A phenylalanine on a short strand, with helices close by, marks the site we are looking at on the putative ribosomal protein YlxQ from Clostridia. The binder was a nanobody, numbered here sequentially along its chain. Every structure and every effect on binding came from computation, and none was measured.

The target: MNNMKNIYSLLGISQKAGKVVSGETKTEWAVRRGKVNLVIIAADSSENTIKKFITLCQNYNVEYRVFGEKDKIGHSIGKNRRAVIAISDPNLTKVIIAKIDSKQFC

The starting nanobody: QVQLVETGGGLVQTGGSLRLSCKASGRTAHVLVIGWFRQAPGKERDFVAKIILVRDETTYADSVKGRFTISRDNASNMVYLLMNNLKPEDTAVYYCAASRYITRNMPSPSQYDYWGQGTQVTVSS

Predicted structure:
């Protein structure tokens, strides 16, 4: 759980830096236009949403992770529930991925 | 919330085959990944195979590629590990595991939230 809080904090930092695209429509457009480095899909999103964005990211060679919850993702960036967001910065992407991919989720 | 039960282990001769089953029950709607791990005596749990359920996307450890197949039956919440051309070094307790998240390179046991109790596979010479 502490690792989860660190990841949400990084999302907040990313938002303050102007490096977050949020929402399904805006994220889809950003992926198709090559504007983002990482897509995060909330783990409690519908199966259709998860499948759609995994397929989209694979087709455009964009990194993706399925992680977190819609309400916590939204809260971390100062917004309502968000099923999908994306990060538009390579350095923030590397740090966020390292945290998500670490060995412990408790 | 999620319970996993492995079946199908046993004793088999070198070159033989076994099919392991993993039945998931409880709140399975949030399970996104099912993986198989194995633990030989005195060793840590090693990754064998995984399936990302929403896409039926499979990944295998190099040591089992071409010999093992992971598959699922969504109607019954069953995931299978078909093990062909078994070798003595495949002897281990096999565990099925489940994750609510998709992360890269899920070879680590720590990335899985739920675990079965394991089933013994013994491959004799």
């Amino acid at each position: 759980m502490n690792n989860m809080k660190n990841i949400y904090s990084l999302l907040g930092i990313s938002q303050k830096a102007g490096k977050v695209v949020s929402g399904e429509t805006k994220t889809e457009w950003a992926v198709r236009r090559g504007k983002v480095n990482l897509v995060i899909i909330a783990a409690d999103s519908s199966e259709n949403t998860i499948k759609k964005f995994i397929t989209l990211c694979q087709n455009y060679n964009v990194e993706y992770r399925v992680f977190g919850e819609k309400d916590k993702i939204g809260h971390s960036i100062g917004k309502n529930r968000r099923a999908v967001i994306a990060i538009s910065d390579p350095n923030l992407t590397k740090v966020i991925i390292a945290k998500i991919d670490s060995k412990q989720f408790c | 919330q999620v319970q996993l039960v492995e079946t199908g282990g046993g004793l088999v001769q070198t070159g033989g085959s076994l099919r392991l089953s993993c039945k998931a029950s409880g709140r399975t709607a949030h399970v996104l990944v099912i993986g198989w791990f194995r633990q030989a005596p005195g060793k840590e749990r090693d990754f064998v195979a995984k399936i990302i359920l929403v896409r039926d996307e499979t990944t295998y450890a190099d040591s089992v590629k071409g010999r093992f197949t992971i598959s699922r039956d969504n109607a019954s919440n069953m995931v299978y590990l078909l093990m062909n051309n078994l070798k003595p070094e495949d002897t281990a307790v096999y565990y099925c595991a489940a994750s609510r998240y998709i992360t890269r390179n899920m070879p680590s046991p720590s990335q899985y939230d739920y675990w079965g109790q394991g089933t013994q596979v013994t491959v004799s010479s």

At the outset, the nanobody's CDR3 lay along the target strand from Tyr64 to Phe67, while CDR2 met the target helix running from Glu47 to Gln58.

## Round 1: positions 29 and 103

Serine in place of Ala29, with isoleucine in place of Thr103, was predicted to impair binding. Ala29 in CDR1 had no steady contact, while Thr103 in CDR3 rested against target Asp101. The variant had no reliable pose, so the cause remained unclear.

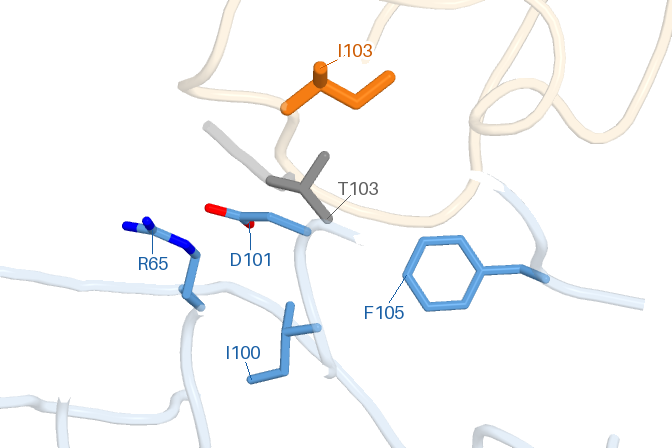
Isoleucine in place of Thr103, overlaid on the earlier pose near target Ile100 and Asp101, with the old side chain gray, the new one orange and target residues blue. These views use one predicted model apiece and draw its polar contacts as dashes; the description keeps to bonds found in a majority of the models.

## Round 2: positions 102 and 104

Predicted affinity fell with aspartate in place of Ile102 and serine in place of Arg104. Ile102 had packed against target Tyr64 and Val66, sharing a backbone hydrogen bond with the latter, and Arg104 had formed a salt bridge with target Glu63. No dependable pose emerged. A charge on that hydrophobic strand was a plausible cause.

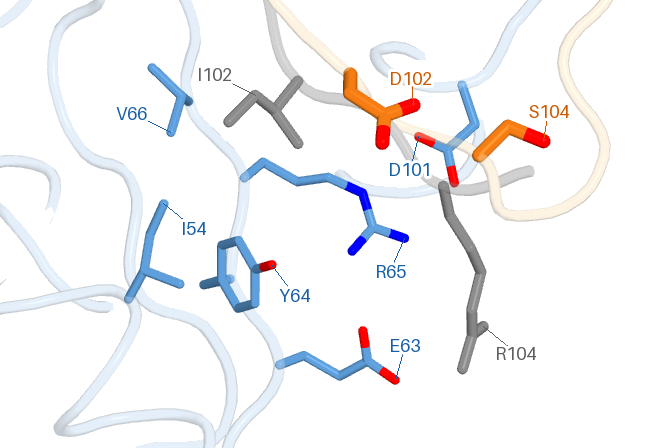
Aspartate and serine in place of Ile102 and Arg104, overlaid on the earlier pose near target Glu63, Tyr64 and Val66.

## Round 3: position 55

Leucine in place of Arg55 in CDR2 was predicted to improve binding, and became the running best. Arginine had leaned on target Ile54 and hydrogen-bonded to target Thr55 and Gln58. Leucine gave up those bonds and packed against the target's Ile54 and Lys51, suggesting that this helix face rewarded compact nonpolar contact.

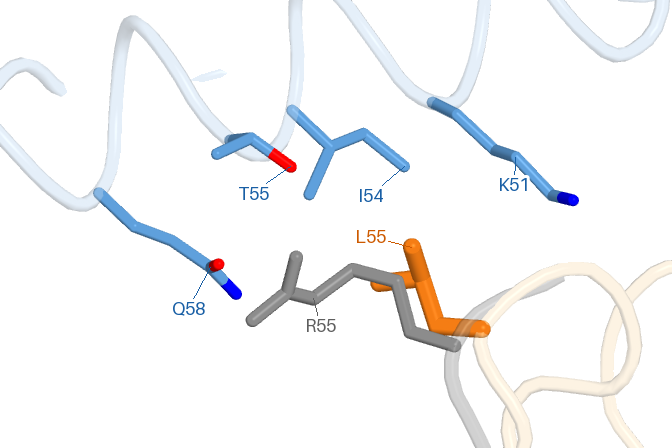
Leucine in place of Arg55, beside target Lys51, Ile54, Thr55 and Gln58.

## Round 4: positions 103 and 110

Aspartate in place of Thr103 and tyrosine in place of Ser110 were together predicted to destabilize the complex severely. Thr103 had touched target Asp101, and Ser110 had grazed target Lys103. The new pose was uncertain, though two neighboring carboxylates may have repelled each other.

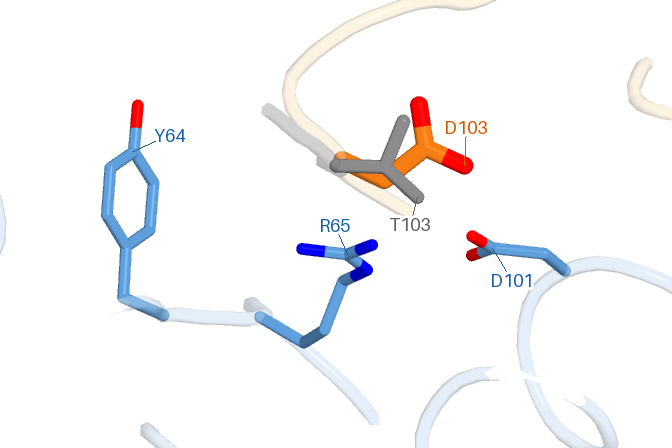
Aspartate in place of Thr103, near target Arg65 and Asp101.

## Round 5: positions 103 and 104

With valine in place of Thr103 and alanine in place of Arg104, predicted affinity rose, and both were carried forward. Valine kept the contact with target Asp101 and added the target's hydrophobic Ile100 and Phe105. Alanine surrendered the salt bridge to target Glu63, but settled against target Asp101 and hydrogen-bonded to it through its own backbone.

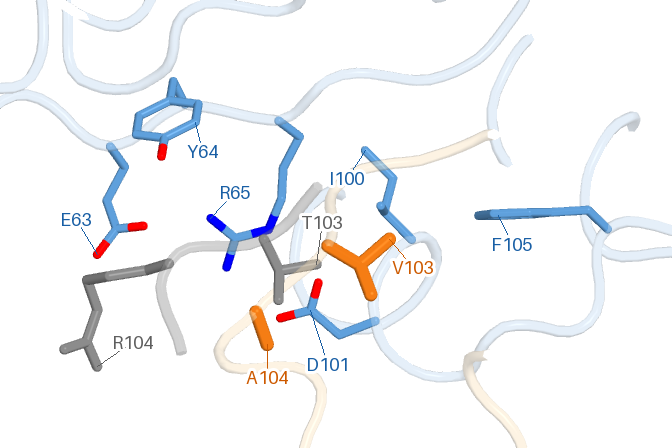
Valine and alanine in place of Thr103 and Arg104, near target Glu63, Ile100, Asp101 and Phe105.

## Round 6: positions 55 and 111

Serine in place of Leu55, alongside glutamate in place of Gln111, was predicted to be strongly deleterious. The old residues had packed against target Ile54 and Lys103, respectively. Serine was probably too small and polar to cover Ile54, but with two changes and no trustworthy pose, that remained a guess.

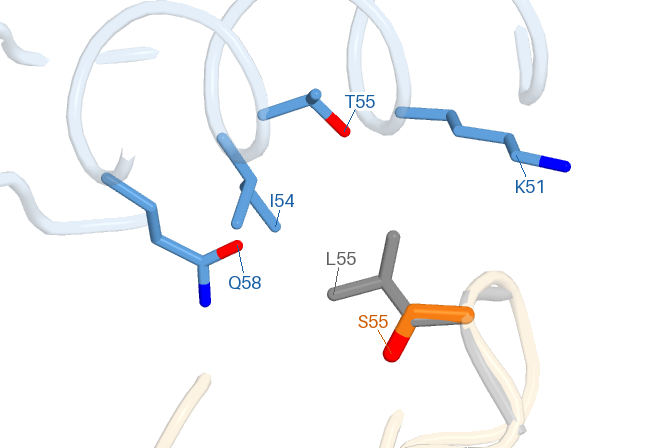
Serine in place of Leu55, overlaid on the earlier pose near target Lys51 and Ile54.

## Round 7: position 103

Threonine in place of Val103 was predicted to be neutral, so valine stayed. The similarly shaped threonine retained target Ile100 and Asp101 but lost target Phe105. Since this reversal cost so little, Ala104 probably supplied most of the gain in round 5.

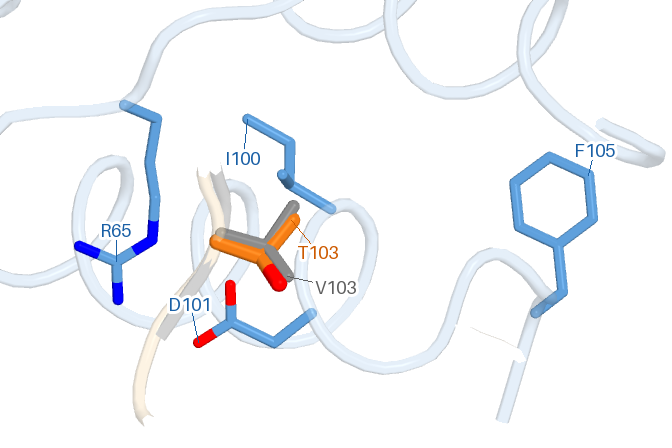
Threonine in place of Val103, beside target Ile100, Asp101 and Phe105.

## Round 8: position 101

Predicted affinity fell sharply with leucine in place of Tyr101 in CDR3. The tyrosine had packed against target Ala43, Phe67 and Phe105, which leucine only brushed. Being hydrophobic was apparently not enough without the reach and shape to engage the target.

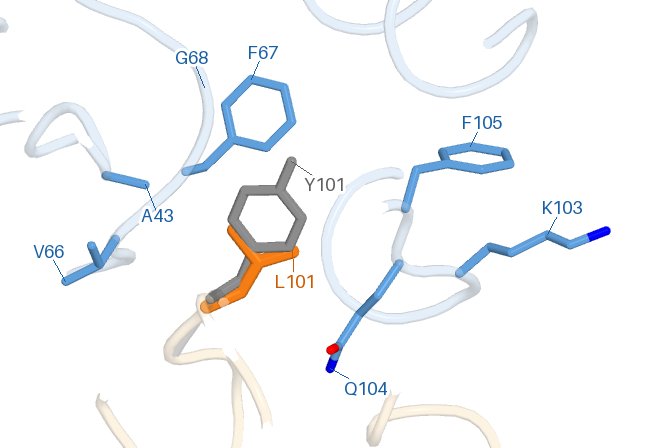
Leucine in place of Tyr101, near target Ala43, Phe67 and Phe105.

## Round 9: positions 101 and 112

Proline in place of Tyr101, with arginine in place of Tyr112, was predicted to impair binding greatly. Tyr112 had no steady contact, whereas replacing Tyr101 removed the ring against target Phe67. Proline may also have distorted CDR3, although no reliable pose was available to show it.

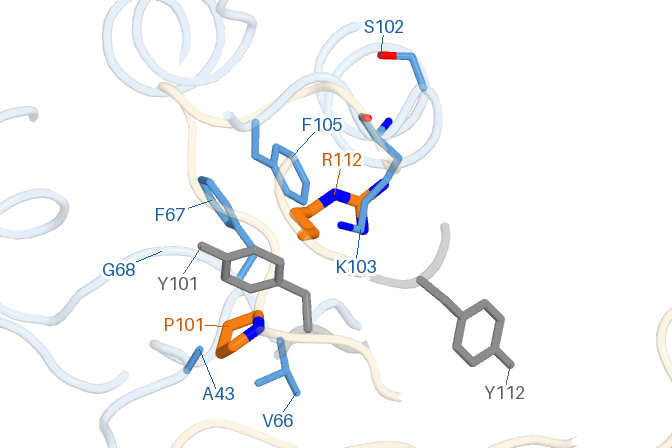
Proline and arginine in place of Tyr101 and Tyr112, overlaid on the earlier pose near target Phe67 and Lys103.

## Round 10: positions 55 and 100

Phenylalanine in place of Leu55 and lysine in place of Arg100 were predicted to destabilize the complex substantially. Lysine, like arginine, only skimmed target Ala43. Phenylalanine packed on target Lys51 and Ile54, but the nanobody's Val54 lost target Glu47, and its Glu57 lost a hydrogen bond to target Gln58. The bulky ring may have displaced CDR2.

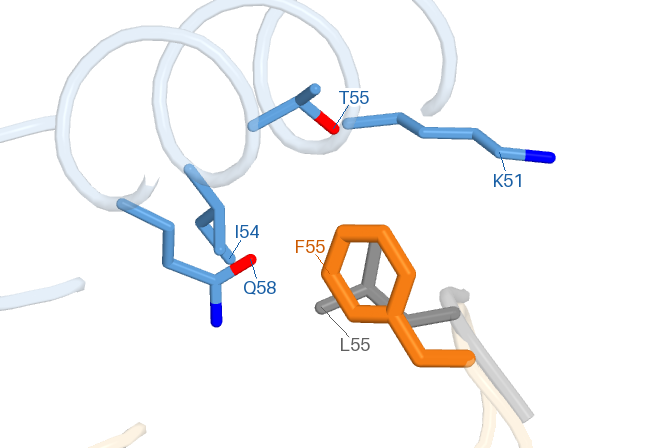
Phenylalanine in place of Leu55, beside target Lys51, Ile54 and Gln58.

## Round 11: positions 107 and 108

Threonine in place of Pro107 and arginine in place of Ser108 were predicted to be beneficial, giving a new running best. Neither original CDR3 residue had steady contact, nor did the threonine. Arginine reached the backbone of target Asp101 with a hydrogen bond, and the nanobody's Ile102 regained packing on target Tyr64. Either that bond or altered loop flexibility could have helped.

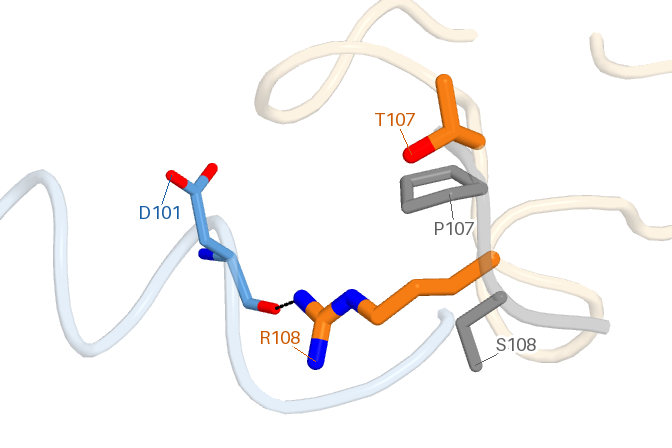
Threonine and arginine in place of Pro107 and Ser108, near target Asp101.

## Round 12: position 103

Tryptophan in place of Val103 was predicted to impair binding. Valine had touched target Ile100 and Phe105, while tryptophan spread across target Phe67, Ile100 and Lys103. Despite new contacts to target Gln104 elsewhere, the nanobody's Ala104 lost its hold on target Asp101, and its Tyr101 lost target Phe105. The large ring seemed to crowd its neighbors.

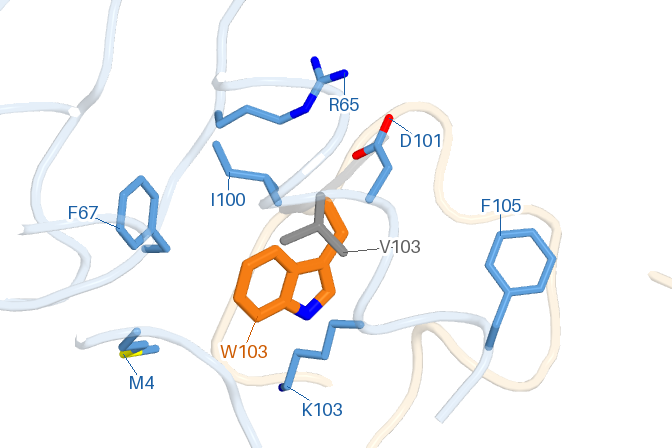
Tryptophan in place of Val103, among target Phe67, Ile100, Lys103 and Phe105.

## Round 13: positions 32 and 101

Tryptophan in place of Leu32 and glutamate in place of Tyr101 were predicted to stabilize the complex, and both were kept. Leu32 in CDR1 had touched target Ile50 and Val66. Tryptophan packed against target Glu47 and Ile50 and hydrogen-bonded to the backbone of target Ala43.

Glutamate preserved the tyrosine's contact with target Phe67 and added a salt bridge to target Lys103, as did the nanobody's Asp113. Perhaps tryptophan took over near Ala43 while glutamate supplied a charge that leucine had lacked, but neither change was tested alone.

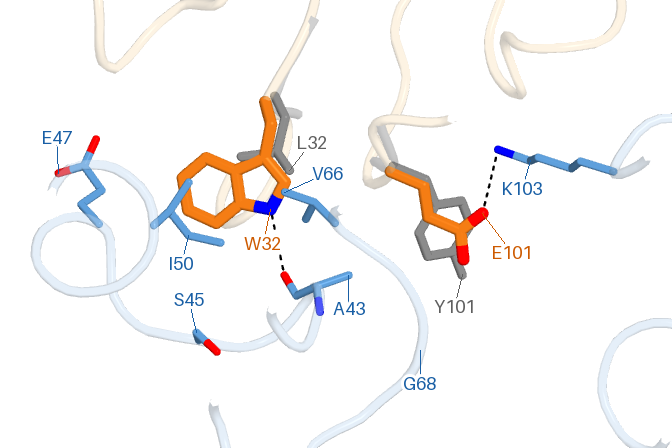
Tryptophan and glutamate in place of Leu32 and Tyr101, near target Ala43, Glu47, Ile50 and Lys103.

## Round 14: position 108

Predicted affinity held level with alanine in place of Arg108, and the running best stood. By now arginine only grazed target Gln104, and alanine made no steady contact, so there was apparently little to lose.

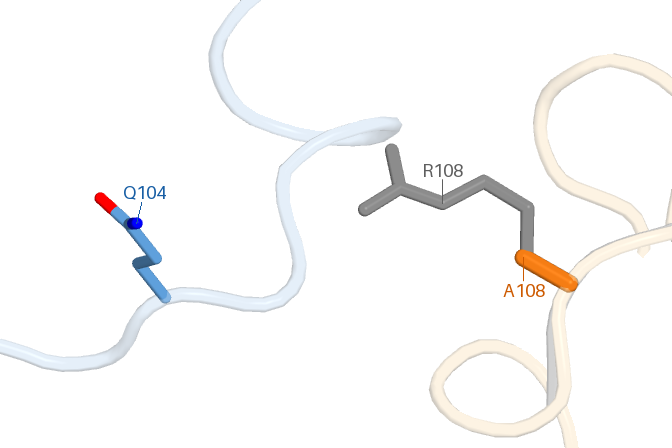
Alanine in place of Arg108, near target Gln104.

## Round 15: positions 54 and 102

Threonine in place of Val54, with leucine in place of Ile102, was predicted to be highly deleterious. Threonine kept target Glu47 and Lys51 and added target Ile50. Leucine retained the packing and backbone bond with target Val66 but lost target Tyr64. Isoleucine's branching may have suited the strand better, though these modest contact shifts hardly explained so large a drop.

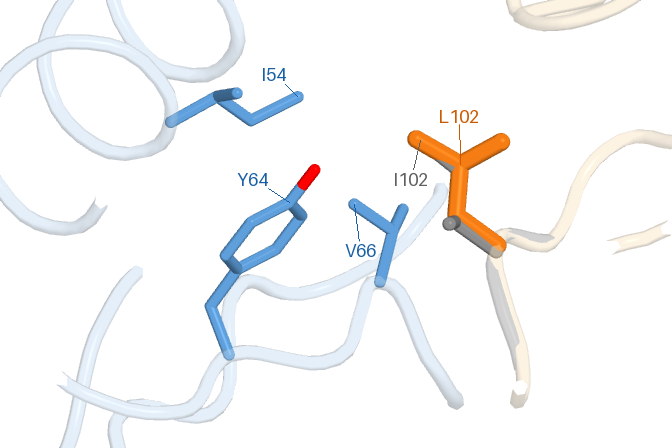
Leucine in place of Ile102, beside target Ile54, Tyr64 and Val66.

## Round 16: position 110

Aspartate in place of Ser110 was predicted to be neutral and was not kept. Serine had rested on target Gln104, while aspartate only approached target Lys103, without forming a salt bridge.

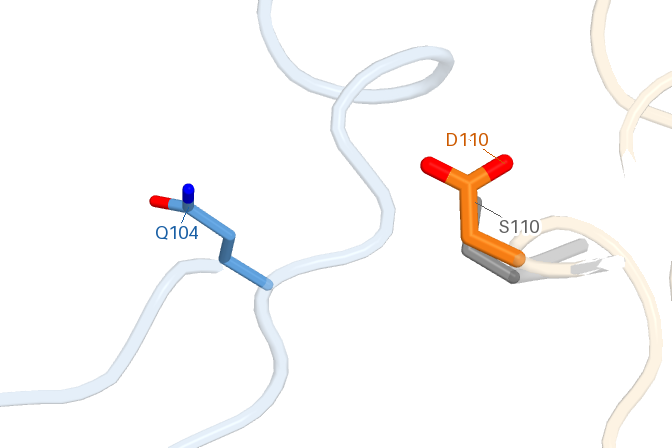
Aspartate in place of Ser110, near target Gln104.

## What this target wants

The best design came from round 13, with a confidently modelled interface and predicted binding far better than at the start. It carried Trp32, Leu55, Glu101, Val103, Ala104, Thr107 and Arg108.

Its sequence: QVQLVETGGGLVQTGGSLRLSCKASGRTAHVWVIGWFRQAPGKERDFVAKIILVLDETTYADSVKGRFTISRDNASNMVYLLMNNLKPEDTAVYYCAASREIVANMTRPSQYDYWGQGTQVTVSS

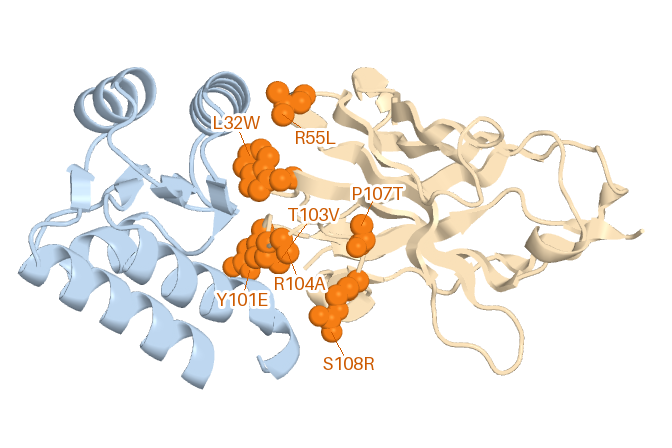
The final complex, with the target pale blue, the nanobody pale orange and the side chains that differ from the start as orange spheres.

The predictions favored keeping the nanobody's Ile102 against target Tyr64 and Val66, with its backbone bonded to the strand. Next to it, they favored valine or threonine at 103 against target Ile100, and a small alanine at 104 whose backbone could reach target Asp101. In CDR2, they preferred leucine at 55 on target Ile54, flanked by the nanobody's Val54 and Glu57. They also favored, as a pair, tryptophan at 32 against target Glu47 and Ile50 and glutamate at 101 facing target Lys103. Nanobody positions 108 and 110 tolerated the changes tested singly.

The clearest things to avoid, by these predictions, were leucine at 101 and tryptophan at 103. Serine or phenylalanine at 55, proline at 101, aspartate or leucine at 102, and aspartate or isoleucine at 103 also deserved caution, though each fared poorly only alongside a second change.